The target was a sensor of an ECF-type sigma factor from Bacteroidia: MKTSLLLLMLTAFSAALSAQSAKEEMDYIQSIFGMEKKAMVAEVVQPDEANMSTFWTLYDSYETQRKALGQKRLELLMTYSEKYEDLTDEQAAHFLKETLAIKQQHDKLLNAYVKKVNKSNGPVTAMRFHQVEIYILSEIRVAIAGGLPFPDTH

The starting binder was a 76-residue minibinder with three helices: MGELLDFVIRSLRKIINYLEGVLKEEGISPEKRERSERAKARAERDLDLTIEVKESGTSTKEQEKQVIIIIMLMHL

The predicted pose of the binder on its target:
């Protein structure tokens, strides 16, 4: 019951996502958030005109891959919200392993794209890209950590 | 928790403001109007939920987790 509202909303929401209208609403809202993020990245990074096309190509490729990792993270968090009150050792080991793997994959992805931006746009632009991306990720990570319950032993 | 809810509220208001602008476009197609109206209504419902959680001064853990999931879905 303690996860029932969250789980019911997520499972009903996930089941209702098979409904075309609900999925279209969420996809549209997500695209608007993506435009807002991209606007912030543009404001902070300010790629110069000569390198702008290459920067945005790299950013879009990075963002596509980051979103795939984000999807994996969401799925893991939804499963955790179901099970945190009565977590077995095996479940805890699984969640810890997967959480650390996603974090490592994201760090590796970001580092790879910082290097690509450095090569195409120079080190100051790469530094700005890294800083704004870390800032946005840090806000999200704080929000998630503040809202997730600590696991309970059983 | 107040800072999390403030973040969600700010984000949803930006979405609503953007969609209000789209809905004022001259020559907007009926399909784009309908899609934008539905998305705005969804964002308004999510905003109302988030404000309710903040203003009650209490919230269930389930409500707080729901708000976090909304944030995660927005950032997929």
């Amino acid at each position: 019951m303690k996860t029932s509202l969250l789980l019911l909303m997520l499972t009903a929401f996930s089941a209702a996502l098979s409904a075309q209208s609900a999925k279209e609403e969420m996809d549209y809202i997500q695209s608007i958030f993506g435009m807002e993020k991209k606007a912030m990245v543009a404001e902070v990074v300010q790629p110069d005109e000569a390198n702008m096309s290459t920067f945005w190509t790299l950013y879009d490729s990075y963002e596509t891959q980051r979103k795939a990792l984000g999807q994996k993270r969401l799925e893991l968090l939804m499963t955790y919200s179901e099970k945190y009150e009565d977590l077995t050792d095996e479940q805890a080991a699984h969640f810890l392993k997967e959480t650390l793997a996603i974090k490592q994959q994201h760090d590796k992805l970001l580092n790879a794209y910082v290097k690509k931006v450095n090569k195409s746009n120079g080190p100051v632009t790469a530094m700005r890209f890294h800083q704004v991306e870390i800032y946005i990720l840090s806000e999200i990570r704080v929000a998630i950590a503040g809202g997730l319950p600590f696991p309970d032993t059983h | 928790m107040g800072e999390l809810l403030d973040f969600v509220i700010r984000s949803l208001r930006k979405i609503i403001n953007y969609l209000e602008g789209v809905l004022k476009e001259e020559g907007i197609s009926p399909e784009k109007r309908e899609r934008s109206e539905r998305a705005k209504a969804r964002a308004e419902r999510d905003l109302d939920l988030t404000i309710e959680v903040k203003e009650s001064g209490t919230s269930t853990k389930e409500q707080e987790k729901q708000v976090i999931i909304i944030i995660m879905l927005m950032h997929l």

The site was mostly helical. One stretch of the target, Ser21 to Lys37, offered greasy side chains such as Tyr28, Ile29, Ile32 and Phe33, flanked by glutamates. Two further stretches, Arg66 to Glu85 and Ile136 to Pro149, also mixed nonpolar and charged residues. All structures and outcomes were computed rather than measured, with variants ranked by how a structure prediction model scored their interfaces.

## Step 1: Met74

The first mutation put valine in place of Met74, which lay on the binder's third helix against target Phe33. Predicted binding was about the same, so the start remained the running best. Valine also reached Phe33, suggesting that a shorter nonpolar side chain was enough for this contact.

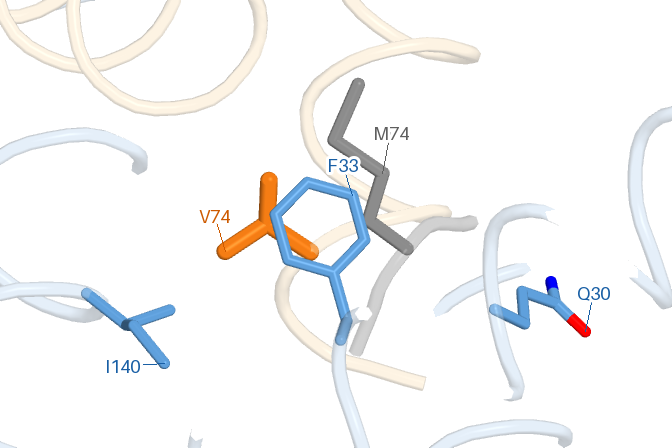
Valine (orange) in place of binder Met74 (gray), with target Gln30, Phe33 and Ile140 in blue. Dashes in these pictures mark polar contacts in a single prediction; the text goes by what most predictions agree on, which may be fewer bonds.

## Step 2: Arg35

Tyrosine was tried in place of Arg35, a second-helix residue resting on target Tyr28. The variant was a poorer predicted binder and was dropped. The model could not place it reliably, so no contacts were available to explain the loss.

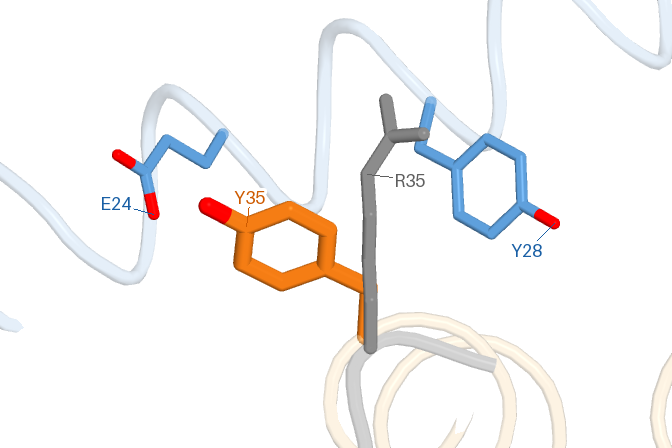
Tyrosine in place of Arg35, with target Glu24 and Tyr28.

## Step 3: Leu76

At the binder's tail, phenylalanine went in place of Leu76, which touched target Gly70 and Leu74. The score hardly moved, and leucine stayed. Phenylalanine kept Gly70, lost Leu74 and made a backbone hydrogen bond to target Arg66. Even a new salt bridge between binder Arg10 and target Glu139 brought no net benefit.

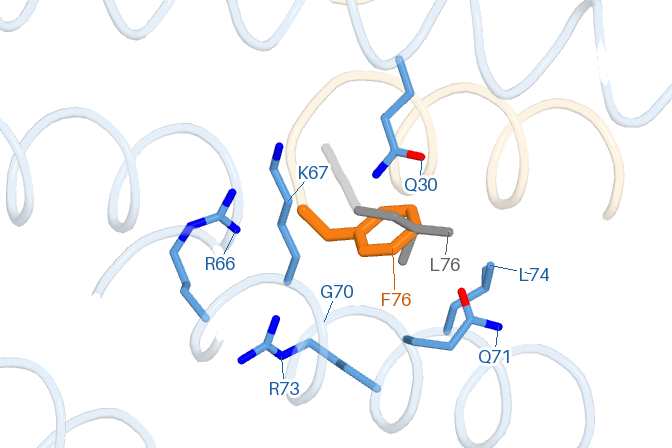
Phenylalanine in place of Leu76, with target Arg66, Gly70 and Leu74.

## Step 4: Arg35

Leucine was tried in place of Arg35, the neighbor of target Tyr28. This mutation was predicted to strengthen binding, and the variant became the running best. Leucine lay against both Tyr28 and Glu24 of the target, while binder Arg38 gained a hydrogen bond to the backbone of target Ser21. A compact aliphatic side chain probably fitted beside the ring more neatly than a long, charged one.

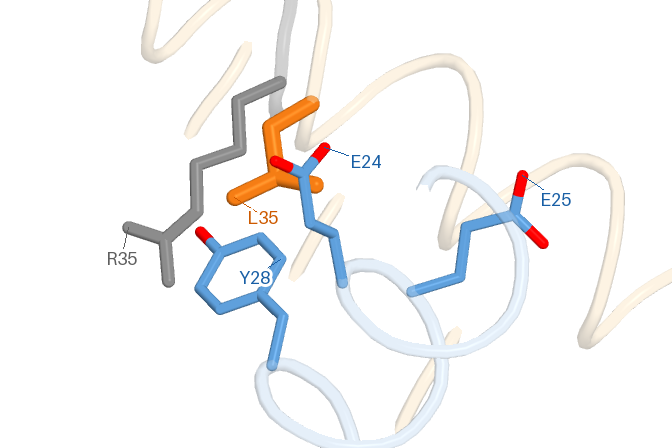
Leucine in place of Arg35, with target Glu24, Glu25 and Tyr28.

## Step 5: Ile15, Leu73 and Leu76

This step put asparagine in place of Ile15, valine in place of Leu73 and isoleucine in place of Leu76. On the target, Ile15 had touched Ile32 and Phe33, Leu73 had met Met26 and Gln30, and Leu76 had contacted Gln30, Arg66 and Gly70.

The combination was inferior by the score and was discarded. Asn15 and Val73 kept the same partners, but Ile76 only grazed the target and lacked the backbone hydrogen bond to Arg66. Either the loosened tail or a polar amide on a greasy patch could have been responsible.

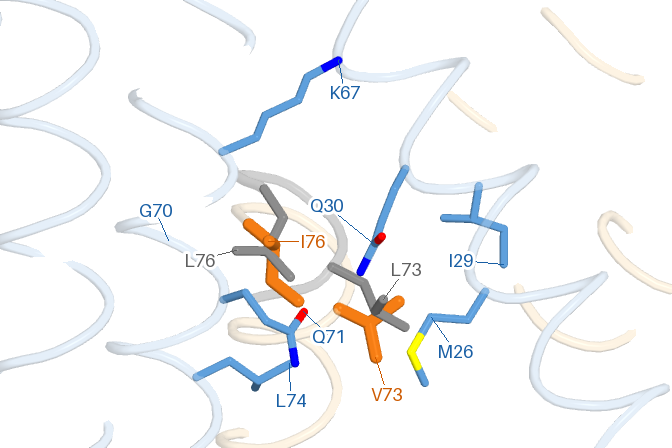
Isoleucine in place of Leu76 and valine in place of Leu73, with target Met26, Gln30 and Gly70.

## Step 6: Met1, Leu35 and Arg42

Leucine went in place of Met1, and lysine in place of both Leu35 and Arg42. Met1 had only brushed target Gly147, while on the second helix Leu35 had met target Glu24 and Tyr28, and Arg42 target Ile29. By the model, the variant was far less likely to bind, and it was set aside. Its placement was uncertain, and the loss could not be assigned to any one mutation.

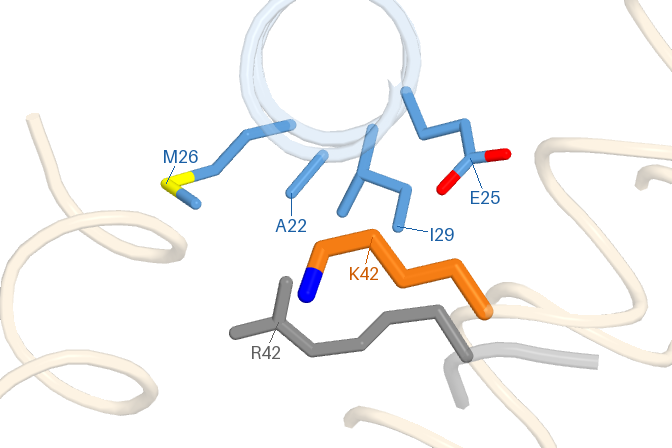
Lysine in place of Arg42, with target Glu25, Met26 and Ile29.

## Step 7: Ala39

Leucine was tried in place of Ala39, whose methyl group faced target Tyr28 from the second helix. The change was predicted to weaken binding greatly, so alanine stayed. No dependable structure emerged, but a plausible reading is that the helix sat too close to the target to admit a larger side chain.

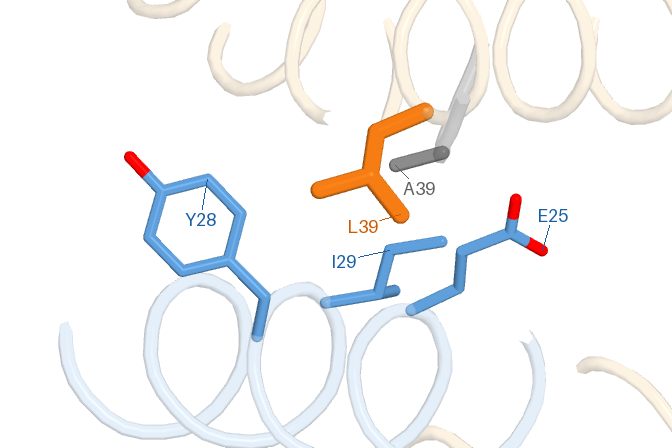
Leucine in place of Ala39, with target Glu25, Tyr28 and Ile29.

## Step 8: Leu35

Phenylalanine went in place of Leu35, which lay against target Glu24 and Tyr28. The result was a far poorer predicted binder and was not kept. As with tyrosine here, the model found no convincing arrangement. Being nonpolar was apparently insufficient, and a rigid ring may have been too bulky for the space.

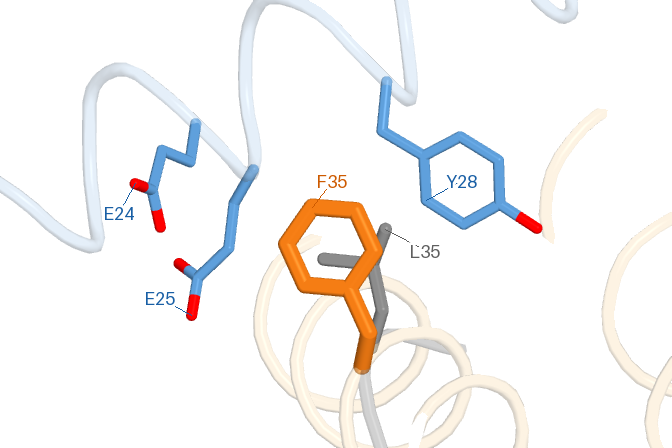
Phenylalanine in place of Leu35, with target Glu24, Glu25 and Tyr28.

## Step 9: Leu76

Phenylalanine in place of Leu76 was tried again, now with Leu35 present. The tail leucine touched target Gln30 and Gly70, and its backbone bonded to target Arg66. The variant was about level by the score, leaving the running best unchanged. Only the backbone hydrogen bond persisted, which suggested that the side-chain contacts here contributed little.

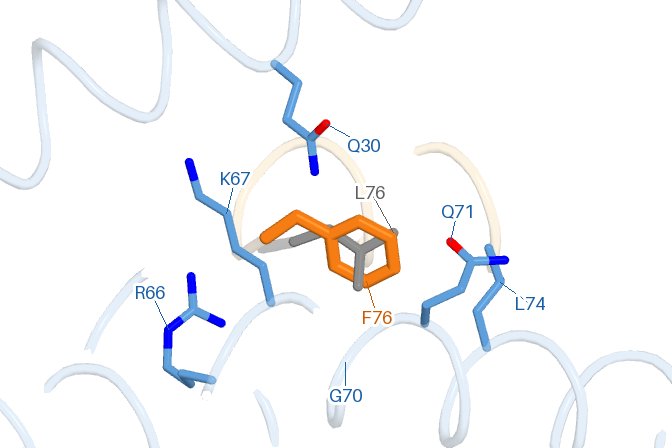
Phenylalanine in place of Leu76, with target Gln30, Arg66 and Gly70.

## Step 10: Lys14

On the first helix, asparagine went in place of Lys14, which by now scarcely reached target Glu36. Binding was about as likely as before, by the model, and lysine stayed. Asparagine rested against Glu36, while binder Leu4 lost contact with target Gly147. Replacing a marginal charged contact with a neutral one seemed to matter little.

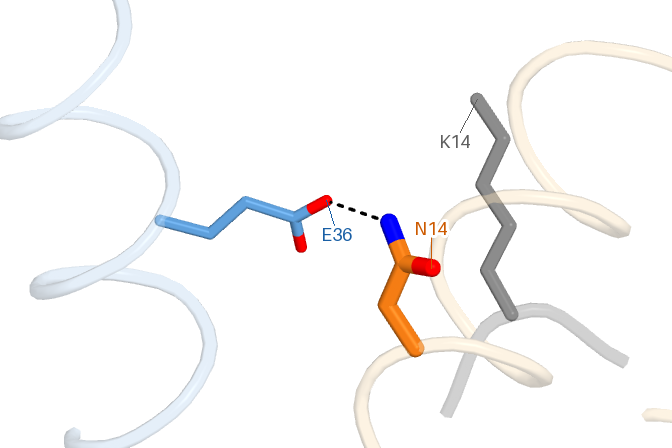
Asparagine in place of Lys14, with target Glu36.

## Step 11: His75

Tryptophan was tried in place of His75, a third-helix residue that leaned on target Ile140 and made a backbone hydrogen bond to target Arg66. Predicted binding held steady, and the mutation was not adopted. The larger ring covered target Ile136 as well as Ile140, but the hydrogen bond disappeared, so gain and loss may have cancelled.

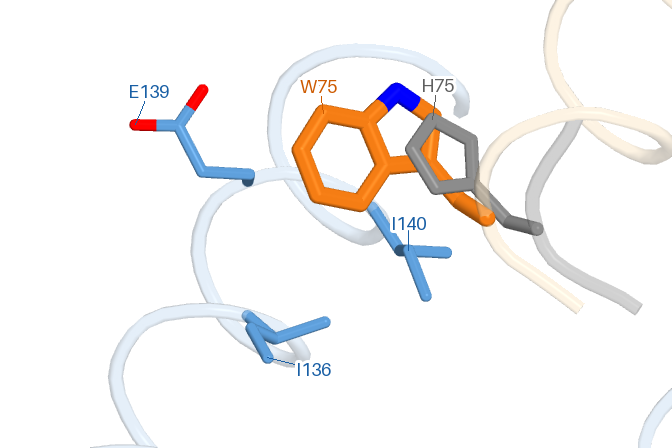
Tryptophan in place of His75, with target Ile136, Glu139 and Ile140.

## Step 12: Leu35

Glutamate went in place of Leu35, the partner of target Glu24 and Tyr28. It was predicted to weaken binding, and leucine was retained. Glutamate still met Tyr28, but binder Arg38 lost its hydrogen bonds to target Ser21 and its salt bridge to target Glu25. A negative charge beside the target's own glutamates probably disturbed this polar network.

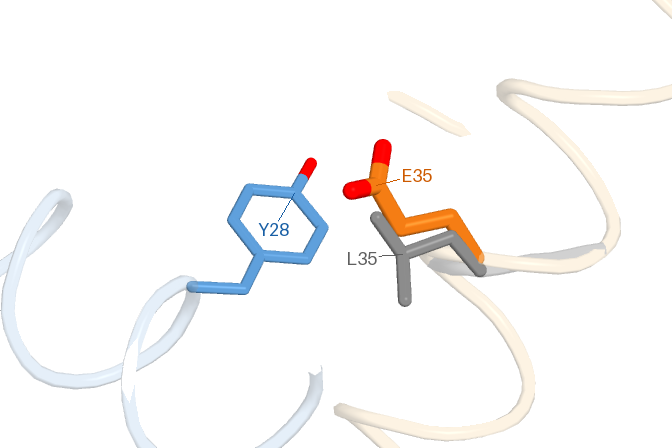
Glutamate in place of Leu35 beside target Tyr28, with the old binder laid onto the new pose.

## Step 13: Arg42

Asparagine was tried in place of Arg42, which lay against target Ile29. The model rated this variant less likely to bind, and it was dropped. Its structure was too uncertain to interpret, although a short amide would be expected to lack arginine's reach and its attraction to the acidic surface nearby.

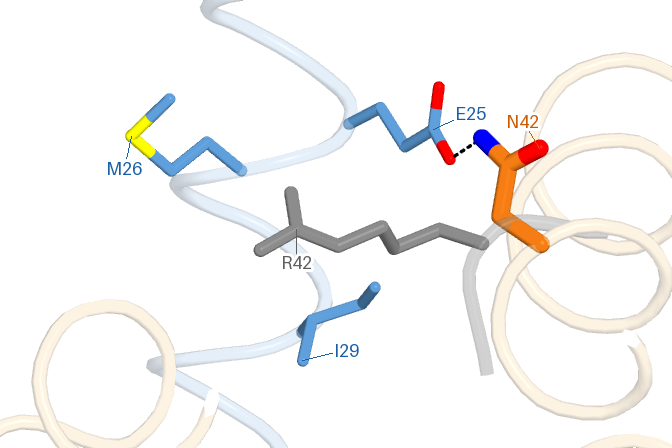
Asparagine in place of Arg42, with target Glu25, Met26 and Ile29.

## Step 14: Lys14, Ile15 and Leu73

This step put arginine in place of Lys14, leucine in place of Ile15 and glutamine in place of Leu73. On the target, Lys14 had skimmed Glu36, Ile15 had touched Ile32 and Phe33, and Leu73 had met Met26 and Gln30.

The combination was superior by the score and became the running best. Arg14 formed a salt bridge with Glu36, Leu15 added target Ile29 to the earlier contacts, and Gln73 kept the same neighbors. Better charge pairing and fuller coverage of the greasy patch were both plausible causes, but none of the mutations was tested alone.

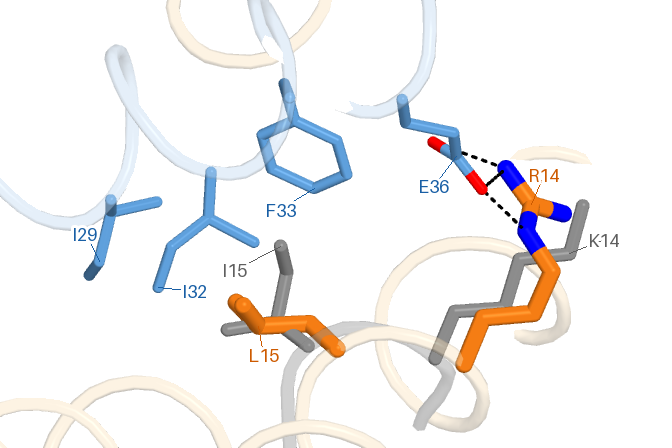
Leucine in place of Ile15 and arginine in place of Lys14, with target Ile29, Ile32, Phe33 and Glu36.

## Step 15: Leu4

Early in the first helix, histidine went in place of Leu4, which touched target Ala143. The variant was a far better predicted binder and took over as the running best. Histidine lay across target Val142, Ala143 and Gly146 and hydrogen-bonded to the Gly146 backbone. Elsewhere, binder Phe7, Lys65 and Ile68 gained contacts with target Ile140, Ser81 and Met78, respectively. Small residues leave the backbone accessible, which probably suited a flat ring with a polar edge.

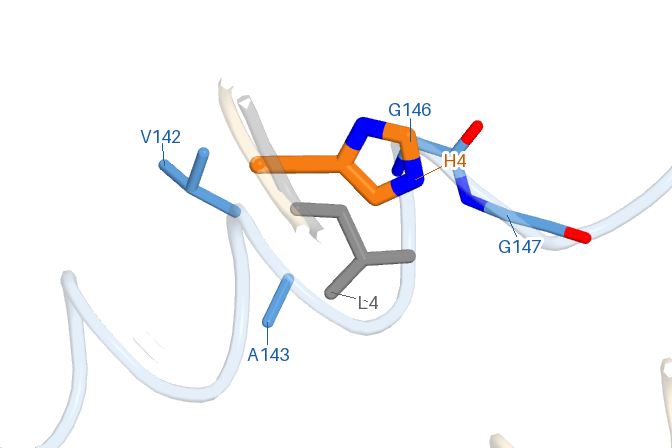
Histidine in place of Leu4, with target Val142, Ala143, Gly146 and Gly147.

## Step 16: Phe7, Tyr18 and Leu76

Leucine went in place of Phe7, methionine in place of Tyr18 and glutamine in place of Leu76. From the first helix, Phe7 had touched target Glu139 and Ile140, and Tyr18 target Ile32. Leu76 had met target Gln30, Lys67 and Gly70.

Together the mutations were predicted to weaken binding, and none was kept. Leu7 shifted to target Val142, Met18 touched target Ile32 and Glu36, and Gln76 made only glancing contacts. Binder His4 lost Val142, and binder Ile71 lost Ile140. Thinner packing around Ile140 may have mattered, though the individual effects could not be separated.

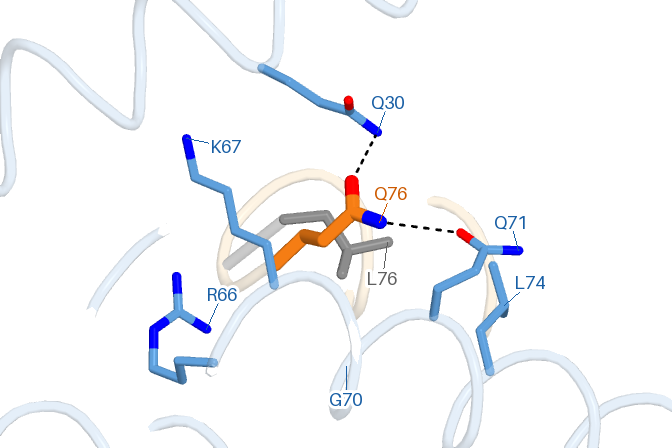
Glutamine in place of Leu76, with target Gln30, Arg66, Lys67 and Gln71.

## Step 17: His75

Tyrosine was tried in place of His75, which now nestled against target Arg66, Leu137 and Ile140 and hydrogen-bonded to Arg66 through both backbone and side chain. The two designs were roughly tied by the score, so histidine stayed. Tyrosine preserved all of this except the side-chain hydrogen bond, suggesting that this bond was dispensable.

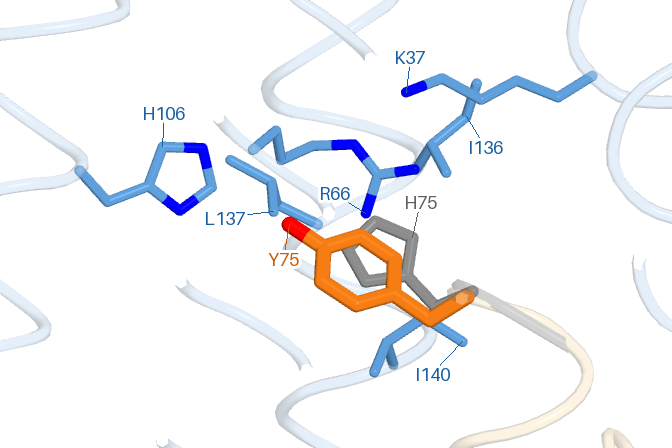
Tyrosine in place of His75, with target Arg66, Leu137 and Ile140.

## Step 18: Met72

Lysine went in place of Met72, which reached from the third helix to target Gly70, Leu74, Leu77 and Ile144. By the model, the variant was less likely to bind, and methionine stayed. Lysine kept only Leu74 of those partners and hydrogen-bonded to target Gln71. Its charged tip probably avoided the nonpolar pocket, leaving it underfilled.

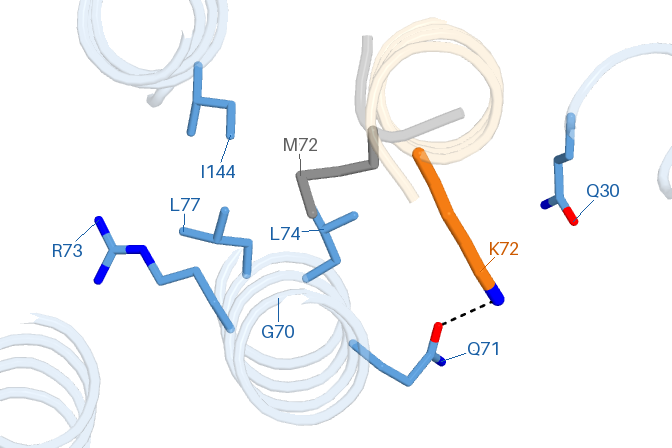
Lysine in place of Met72, with target Gln71, Leu74, Leu77 and Ile144.

## What the target favored

The overall best came from step 15 and was a far better predicted binder than the start: MGEHLDFVIRSLRRLINYLEGVLKEEGISPEKRELSERAKARAERDLDLTIEVKESGTSTKEQEKQVIIIIMQMHL

It carried His4, Arg14, Leu15, Leu35 and Gln73, and its interface was modelled with confidence.

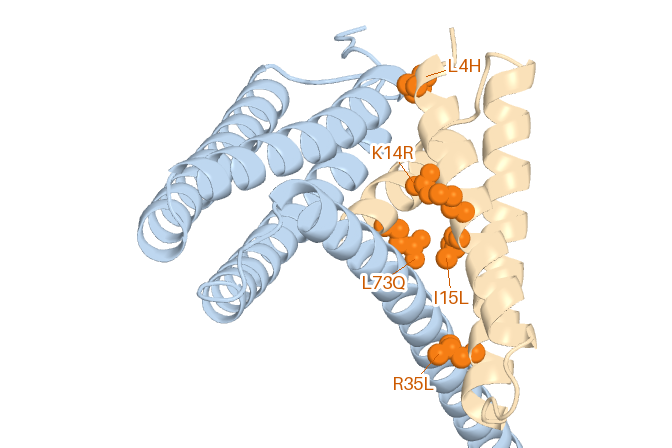
The whole final complex, with the target pale blue, the binder pale orange and side chains that differ from the start as orange spheres.

On the binder's first helix, the predictions favored histidine at position 4, able both to pack and to hydrogen-bond at target Gly146. They also favored Arg14 opposite target Glu36 and Leu15 on target Ile29, Ile32 and Phe33, though these were tested only together with Gln73.

On the second helix, they favored a medium aliphatic residue at 35 and a small one at 39, both against target Tyr28, with Arg42 reaching target Ile29. Binder Arg38, never varied, paired with target Glu24 and Glu25. On the third helix, they favored nonpolar Met72 among target Leu74, Leu77 and Ile144, while tolerating valine at 74, other aromatic rings at 75 and phenylalanine at the tail.

By the same predictions, the choices to avoid were a ring or an acid at 35, added bulk at 39, a short amide at 42 and lysine at 72.